Editing a nanobody against a plant ubiquitin-like domain

The target is a ubiquitin-like domain-containing protein from flowering plants (Mesangiospermae), and the sequence used may be just one domain of it. The site is mostly a patch of β-strands, bordered by loops and part of a helix.

Target sequence: MRKRLMQAMYIRVKRNKTTYFIQCDPTETTLSIKQKLHSLVDQPPGNQQLILLATTEVVLDDSKTLADQKVENDAVVALTLRKGFVLL

Starting nanobody, 123 residues: EVQLLESGGGEVQPGGSLRLSCAASGFTISSNLMSWYRQAPGKQREWVSTIFQGGITVYAESVKGRFTISRDNAKNTLYLQMSSLRAEDTAVYYCAKNKFPILVVNGGAFPYWGQGTLVTVKP

Modelled complex:
């Protein structure tokens, strides 16, 4: 019973007019989400920034789980392409 | 080998209800993301609803609260229960099997399509 409550959720990752609905587990890391997006956005995780759009905007940390960062079911997460210091 | 056969379309009065069915063969619907799309005359095909492998459902804002996606795994059949139908819901409705475990809306994803079933909401 306990593990069933943490099994299925989804998040809405938005970039421009595209929305990616990603089924995920609360125990997945932000990095895991970026890895799922890699081939769809043609950008490696290092070029991705995910920002939780809640009452405040929170940049998600690659090493933390969705649950640790209070990412809930149906959360809206902005995706931006971070060029990093090399590209700027 | 993948086949999707929609049925249940027809003419209905505004405010009416219809249930669409999609019989699937060549794969197991419970192991896949399954979606409904629609295409009105002269418009691009648009996403309507998706049921995820684990049973979570999501809806386009234009149909939320009026449409319900469901499935019968024993019959390998996907359903769309439509209620409170409006003229703007007139379209050919397509059952779709996603190729990826991520639903992409407005992003060029190309699922496997059925032949479609026409829903006409009379003026």
């Amino acid at each position: 019973m306990r593990k069933r409550l943490m099994q299925a959720m989804y998040i809405r990752v938005k970039r421009n007019k595209t929305t990616y609905f990603i089924q995920c587990d609360p125990t997945e890391t932000t990095l895991s989400i970026k890895q799922k997006l890699h081939s769809l956005v043609d950008q490696p995780p290092g070029n991705q920034q995910l920002i939780l759009l809640a009452t405040t905007e929170v940049v998600l940390d690659d090493s933390k789980t969705l649950a640790d960062q209070k990412v809930e079911n149906d959360a809206v997460v902005a995706l931006t392409l971070r060029k990093g210091f090399v590209l700027l | 080998e993948v086949q999707l056969l929609e049925s249940g379309g027809g003419e209905v009065q505004p405010g009416g209800s219809l249930r669409l069915s999609c019989a699937a063969s060549g794969f197991t619907i419970s192991s896949n993301l399954m979606s409904w799309y629609r295409q009105a005359p002269g418009k691009q095909r648009e996403w309507v609803s998706t049921i995820f492998q684990g049973g979570i459902t999501v809806y386009a804002e234009s149909v939320k609260g009026r449409f319900t996606i469901s499935r019968d795994n024993a019959k390998n059949t996907l359903y769309l229960q439509m209620s409170s139908l409006r003229a703007e819901d007139t379209a050919v409705y397509y059952c779709a099997k996603n190729k990826f475990p991520i639903l992409v809306v407005n992003g060029g994803a190309f699922p496997y399509w059925g032949q479609g079933t026409l829903v006409t909401v009379k003026p």

All structures and outcomes here are computed predictions, untested by experiment. Residues are numbered sequentially along each chain, without an antibody numbering scheme.

Two binder loops, CDR2 and CDR3, make most of the starting interface. CDR2 and framework Trp47 cover target Ala8 to Tyr10, Phe21 and Gln23. CDR3 pairs with the target's backbone at Thr19 and Phe21, like an added strand, and reaches the helix at Lys36 and Leu40. Each step edits the parent sequence, meaning the best design so far.

1. Ile56→Pro replaces a CDR2 side chain that lies against target Ala8, Met9 and Tyr10. The edit is predicted to make the nanobody bind worse, and it is dropped. Proline keeps Ala8 and Tyr10 but loses Met9. Binder Phe52 gains contact with target Tyr10, and the backbone of binder Gly54 bonds to target Gln23, apparently too little compensation.

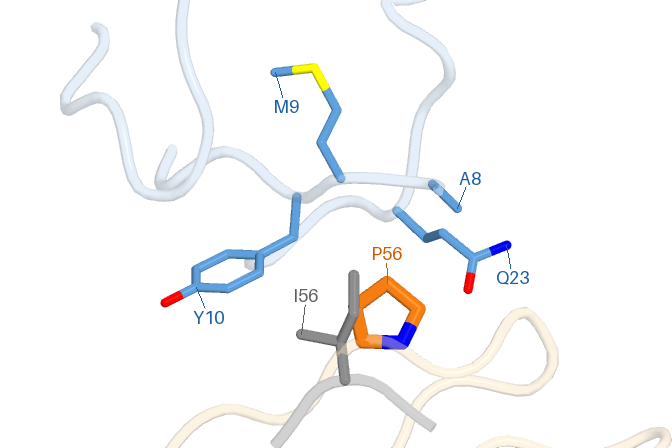
Ile56→Pro, with the old side chain gray, the new one orange, and target Ala8, Met9, Tyr10 and Gln23 blue. Here and below, any dashes link polar atoms that lie close in one sampled model; the text goes by what most predictions agree on, which may be fewer bonds.

2. Phe52→Ala removes a CDR2 ring that rests on target Phe21 and Gln23. With this edit, the modelled binder appears to bind far less tightly. It has no reliable placement on the target, probably because a methyl group cannot replace the broad contact between two aromatic rings.

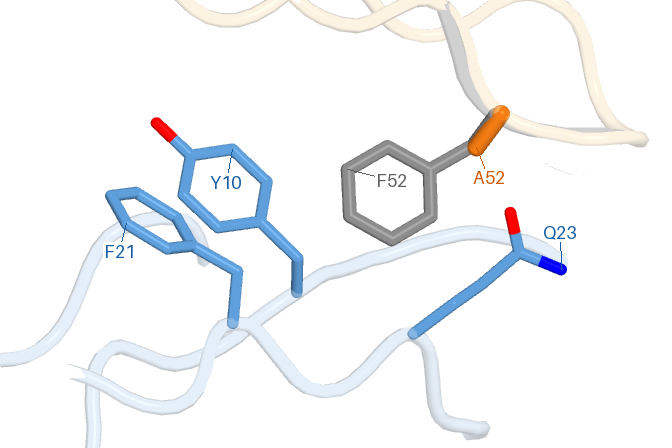
Phe52→Ala laid onto the parent's pose, beside target Tyr10, Phe21 and Gln23.

3. Leu103→Asp alters a CDR3 residue that both touches target Phe21 and pairs with its backbone. With aspartate present, the binder's hold is expected to loosen greatly. No dependable complex emerges. Burying a carboxylate against a ring is costly, and may also disturb the strand pairing.

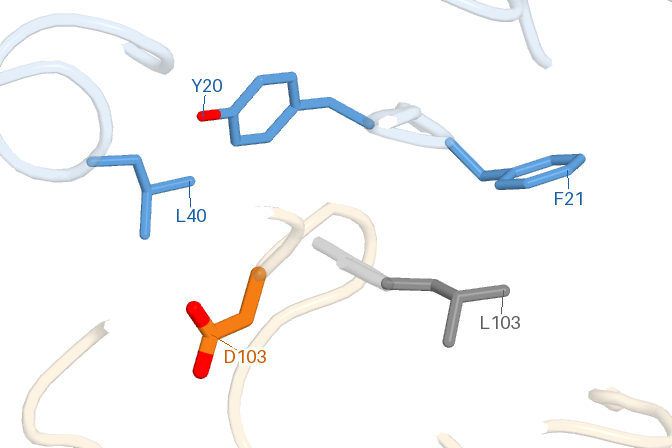
Leu103→Asp laid onto the parent's pose, near target Tyr20, Phe21 and Leu40.

4. Gln53→Pro changes a CDR2 residue that only grazes target Gln23. Computationally, this binder compares favorably with the parent sequence, and it becomes the new parent. Pro53 makes no lasting target contact, so contacts do not explain the gain. Proline restricts the backbone and may steady the loop beside binder Phe52.

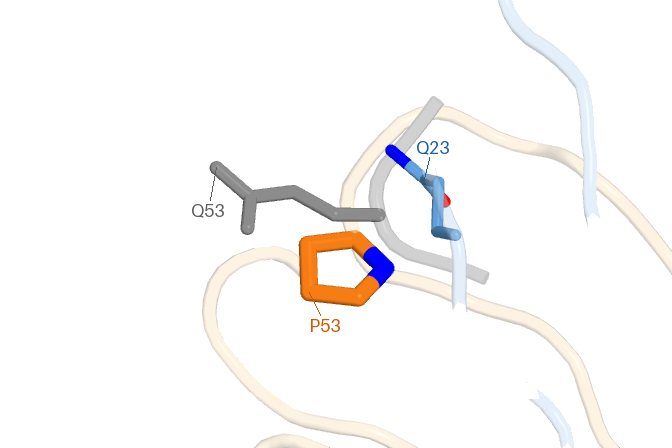
Gln53→Pro near target Gln23.

5. Ile102→Lys replaces a CDR3 side chain nestled among target Tyr20, Ile22, Lys36 and Leu40. The edit makes predicted binding far worse, and the binder's position becomes uncertain. This largely nonpolar hollow between strand and helix probably resists a charge, especially one matching that of target Lys36.

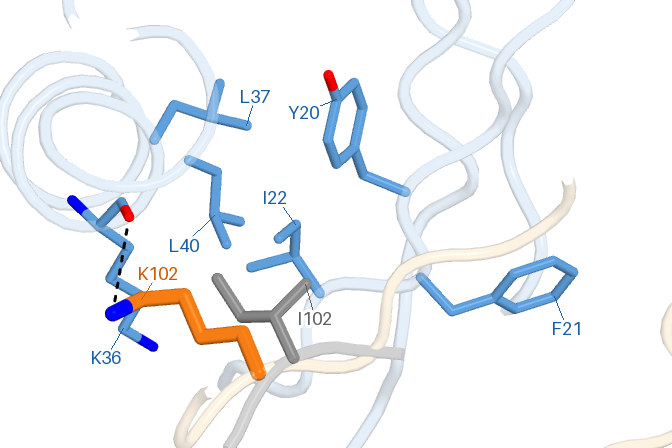
Ile102→Lys among target Tyr20, Ile22, Lys36 and Leu40.

6. Leu103→Val puts a shorter nonpolar residue at the position paired with target Phe21. With valine, the binder appears in the model to bind much less tightly, and finds no convincing fit. Since aspartate also fares badly, the position seems to need leucine's reach and shape as well as its hydrophobicity.

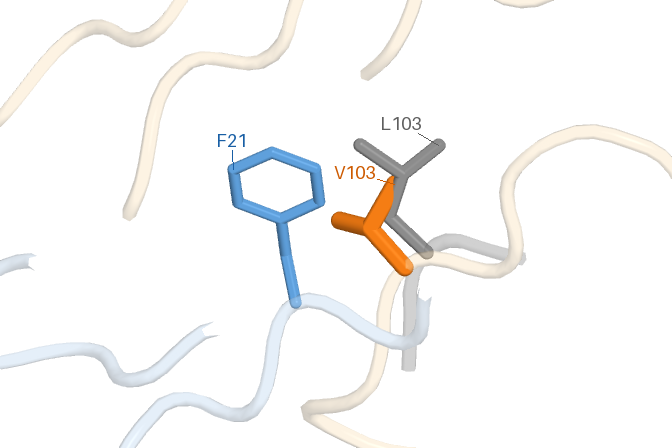
Leu103→Val beside target Phe21.

7. Ile56→Pro/Asn106→Asp/Phe110→Tyr spans both loops. In the parent, Ile56 touches target Ala8 to Tyr10 and Gln23, the Asn106 backbone bonds to target Thr18, and Phe110 has no stable partner. With these edits, the predicted hold loosens sharply. Pro56 retains only Ala8 and Met9, Asp106 loses the bond, and Tyr110 stays unengaged. The neighboring gains of step 1 recur, while binder Lys64 approaches the like charge of target Arg12. This step alone cannot apportion the loss.

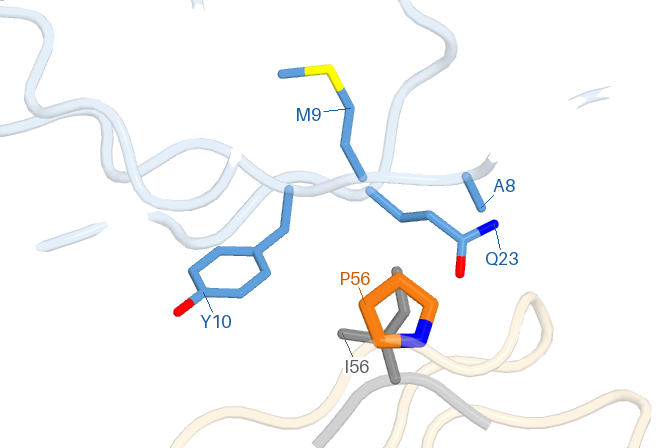
Ile56→Pro beside target Ala8, Met9, Tyr10 and Gln23.

8. Phe100→Leu trims a CDR3 side chain that leans on target Leu40. Computationally, the variant binds comparably to the parent sequence, which is retained. Leucine only brushes Leu40, suggesting that the ring's contact is dispensable.

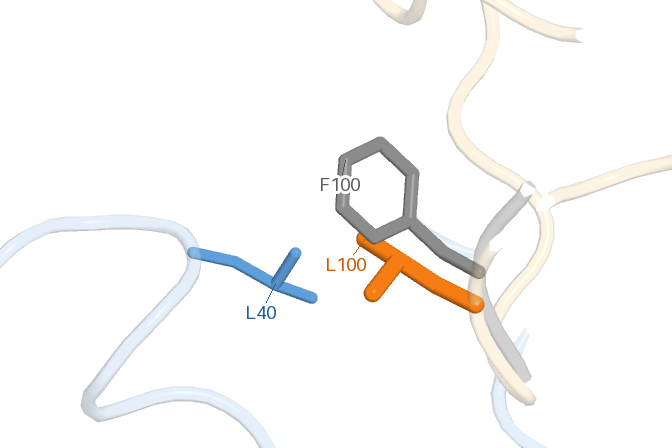
Phe100→Leu beside target Leu40.

9. Asn106→Asp, now alone, changes the residue whose backbone bonds to target Thr18. The edit is predicted to make binding far worse, so it could account for step 7. Aspartate loses the bond and merely skims target Lys17 and Thr18. Despite the nearby lysine, no salt bridge forms, and the charge may instead displace this end of the paired segment.

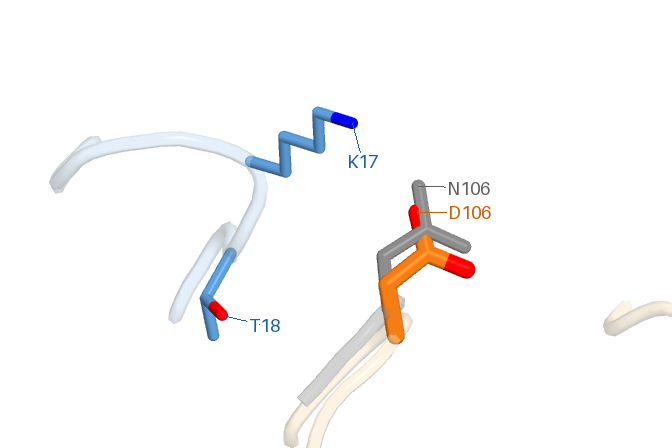
Asn106→Asp beside target Lys17 and Thr18.

10. Gly54→Leu/Asn106→Asp/Phe110→Tyr alters a glycine that grazes target Gln23, the partner of target Thr18, and an unengaged ring. With these edits, the modelled binder appears to bind far less tightly. Leu54 reaches target Ala8 and Gln23, Tyr110 remains idle, and Asp106 again loses its bond. Aspartate alone suffices for a large loss, which obscures any effect of leucine.

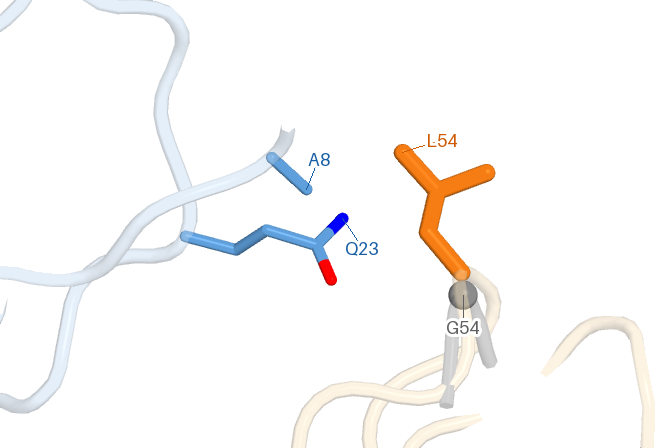
Gly54→Leu beside target Ala8 and Gln23.

11. Val58→Lys replaces a compact CDR2 side chain set against target Tyr10 and Phe21. Provided lysine is present, the hold is expected to weaken greatly. No trustworthy arrangement results, plausibly because the two rings offer neither room nor a countercharge.

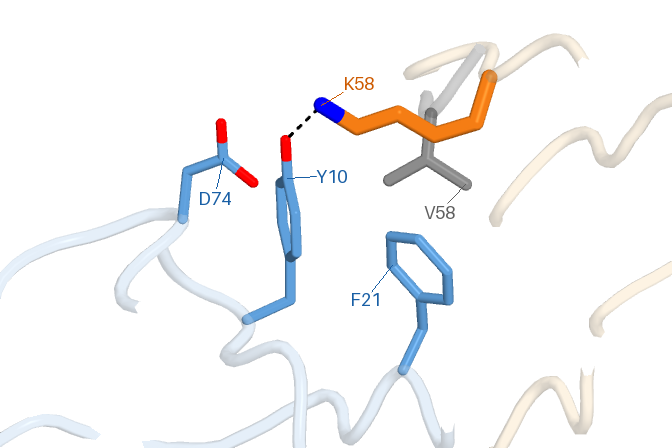
Val58→Lys near target Tyr10, Phe21 and Asp74.

12. Ile56→Met/Val104→Ser/Asn106→Tyr changes residues that meet, respectively, target Ala8 to Tyr10 plus Gln23, target Tyr20, and target Thr18. Computationally, this binder compares very unfavorably with the parent sequence and cannot be placed reliably. Serine may sacrifice nonpolar contact with Tyr20, but none of these edits is tested alone.

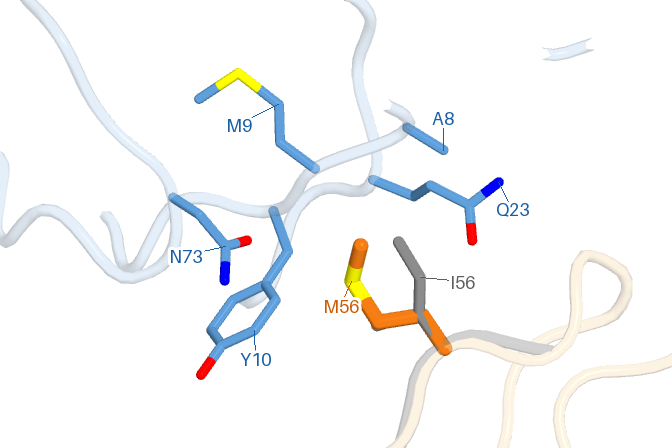
Ile56→Met laid onto the parent's pose, near target Ala8, Met9, Tyr10 and Gln23.

13. Phe100→Asp substitutes an acid for the ring on target Leu40. The edit makes predicted binding worse, although aspartate still touches Leu40. Because leucine is tolerated with less contact, the likely cost is a charge beside a nonpolar surface.

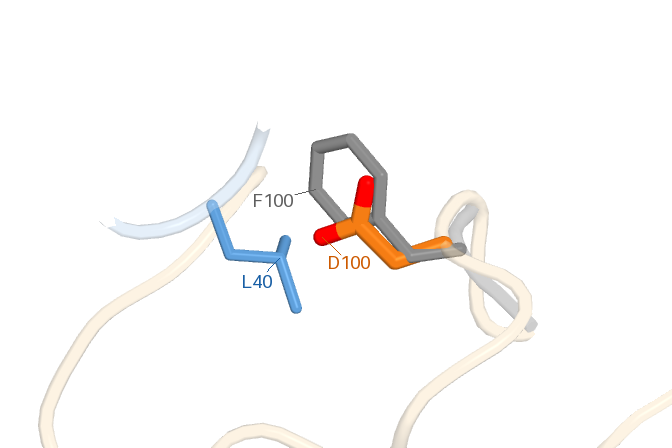
Phe100→Asp beside target Leu40.

14. Gly54→Leu/Ile56→Pro/Val58→Ala redistributes bulk along CDR2. Gly54 skims target Gln23, Ile56 covers target Ala8 to Tyr10 and Gln23, and Val58 meets target Tyr10 and Phe21. With these edits, the modelled binder appears to bind more tightly, and all three are carried forward. Leu54 contacts Ala8 and Gln23, bonding to the latter through its backbone, while Pro56 rests on Ala8 and Met9 and Ala58 keeps both rings. Binder Phe52 gains target Tyr10, and the backbone of binder Tyr59 bonds to target Arg12. Smaller residues at 56 and 58 may let the loop settle closer. Proline alone is unfavorable in step 1, so the credit belongs to the combination.

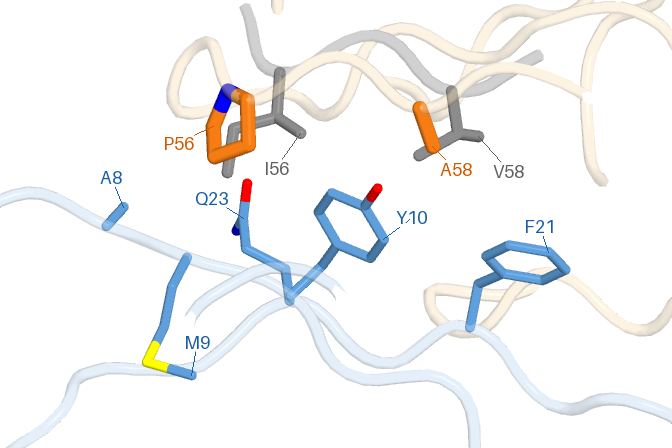
Ile56→Pro/Val58→Ala against target Ala8, Met9, Tyr10, Phe21 and Gln23.

15. Phe52→Ile/Thr57→Gln/Gly107→Ala replaces the ring now touching target Tyr10, Phe21 and Gln23, plus residues that brush target Tyr10 and Thr18, respectively. With these edits present, the predicted hold loosens greatly, leaving no well-defined complex. Loss of the ring is a plausible cause, given step 2, though the other edits may contribute.

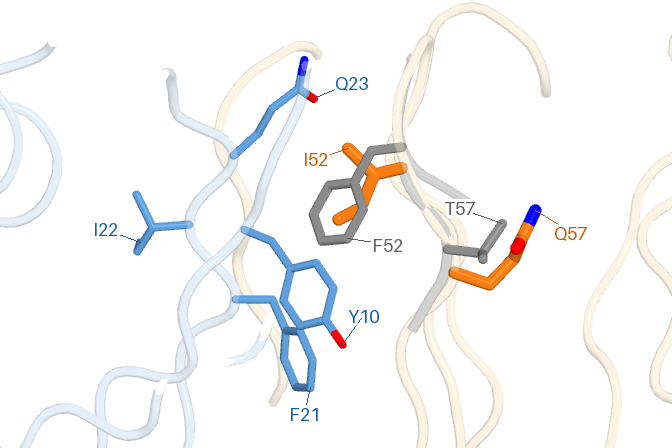
Phe52→Ile/Thr57→Gln near target Tyr10, Phe21 and Gln23.

16. Asn106→Asp returns in the new parent, where the Asn106 backbone still bonds to target Thr18. Computationally, the variant binds much less favorably than the parent sequence. The bond again gives way to glancing contact with target Lys17 and Thr18, so the remodelled CDR2 apparently cannot offset this change in CDR3.

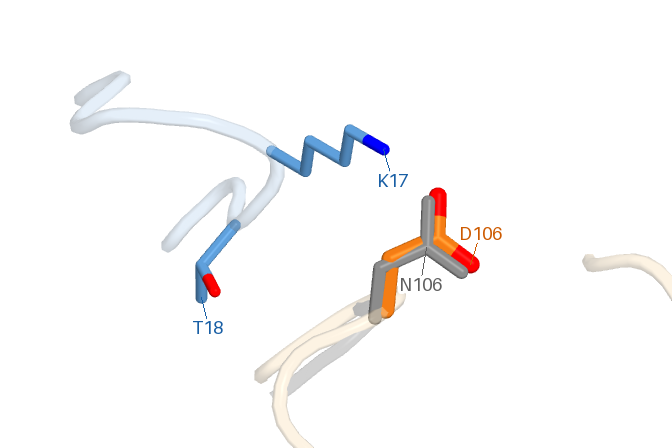
Asn106→Asp near target Lys17 and Thr18.

17. Phe52→His/Gly55→Gln/Leu103→Trp changes the ring on target Tyr10, Phe21 and Gln23, a glycine just reaching Gln23, and the leucine paired with Phe21. The edits are predicted to make binding far worse, and the docking is uncertain. Histidine may be too polar and tryptophan too bulky around Phe21, but the three effects cannot be separated.

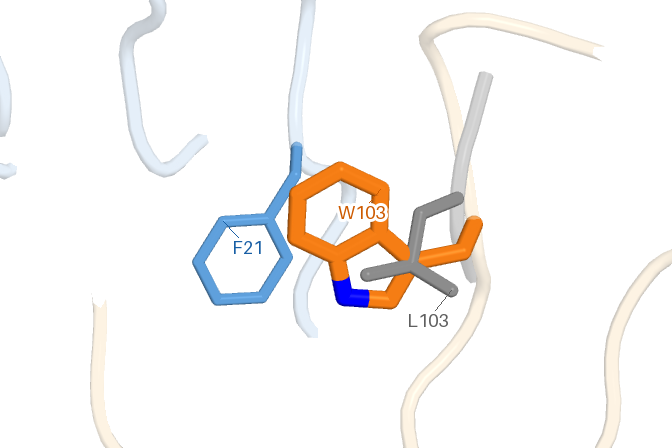
Leu103→Trp beside target Phe21.

18. Phe52→Leu/Pro56→Tyr/Val104→Ile alters the same ring, the proline on target Ala8 and Met9, and the valine on target Tyr20. With these edits, the binder appears in the model to bind far less tightly, with no settled orientation. All three positions stay largely hydrophobic, which suggests that shape matters at one or more of them.

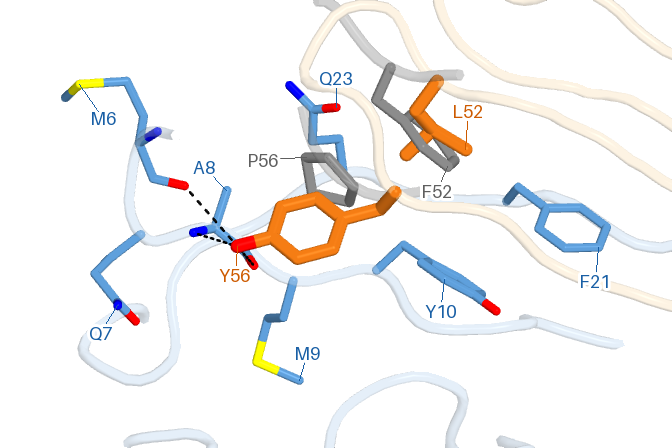
Phe52→Leu/Pro56→Tyr near target Ala8, Met9, Tyr10, Phe21 and Gln23.

19. Pro53→Thr/Pro56→Gln/Tyr59→Gln changes a proline grazing target Gln23, another on target Ala8 and Met9, and the residue whose backbone bonds to target Arg12. Provided these edits are present, the hold is expected to loosen greatly. Thr53 has no regular partner, Gln56 touches Ala8 and bonds to its backbone but loses Met9, and Gln59 keeps the Arg12 bond. Unedited binder Leu54 loses its packing and its hydrogen bond, suggesting that the prolines help to position it.

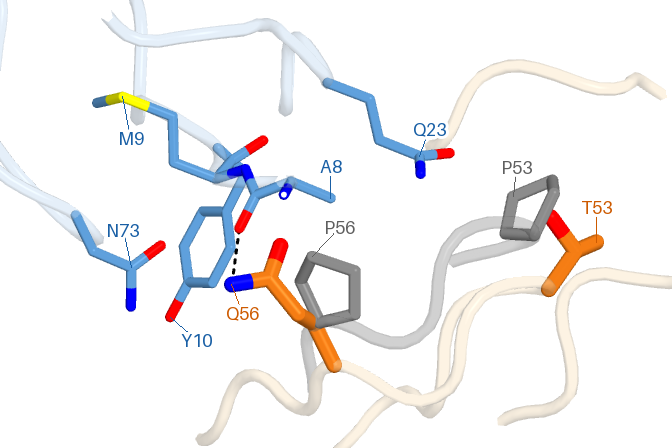
Pro53→Thr/Pro56→Gln near target Ala8, Met9, Tyr10 and Gln23.

The best design is that of step 14. It carries Gln53→Pro/Gly54→Leu/Ile56→Pro/Val58→Ala, all in CDR2, and is predicted to bind far better than the starting nanobody, with a confidently modelled interface. Its framework Lys64 lies near the like charge of target Arg12 but also forms a salt bridge with target Asp74.

Final sequence: EVQLLESGGGEVQPGGSLRLSCAASGFTISSNLMSWYRQAPGKQREWVSTIFPLGPTAYAESVKGRFTISRDNAKNTLYLQMSSLRAEDTAVYYCAKNKFPILVVNGGAFPYWGQGTLVTVKP

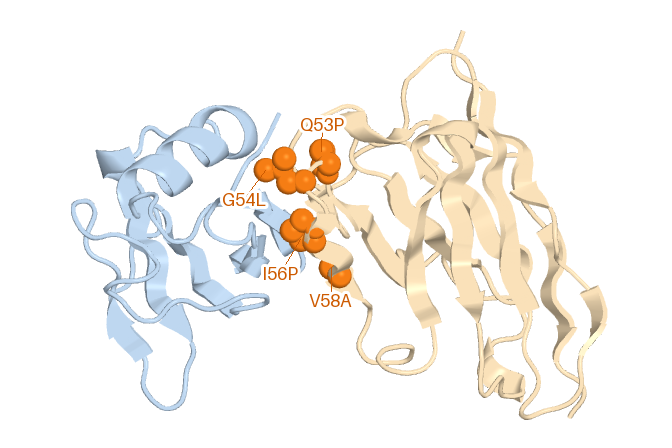
The final complex, with the target pale blue, the binder pale orange, and side chains that differ from the start as orange spheres.

Against this target, the predictions favor closely fitted nonpolar side chains around target Phe21 and Tyr10, together with backbone pairing along target Thr19 to Phe21. In the binder, that means an aromatic ring at 52, isoleucine at 102 between the target's strand and helix, and leucine at 103. Binder Trp47, Val104 and Val105 add nonpolar contact, though none is tested alone. Asparagine is preferred to aspartate at 106, while 100 accepts phenylalanine or leucine. In CDR2, the predictions favor Pro53, with Leu54, Pro56 and Ala58 taken as a set. They disfavor lysine at 58 or 102, aspartate at 100, 103 or 106, and smaller side chains at 52 or 103.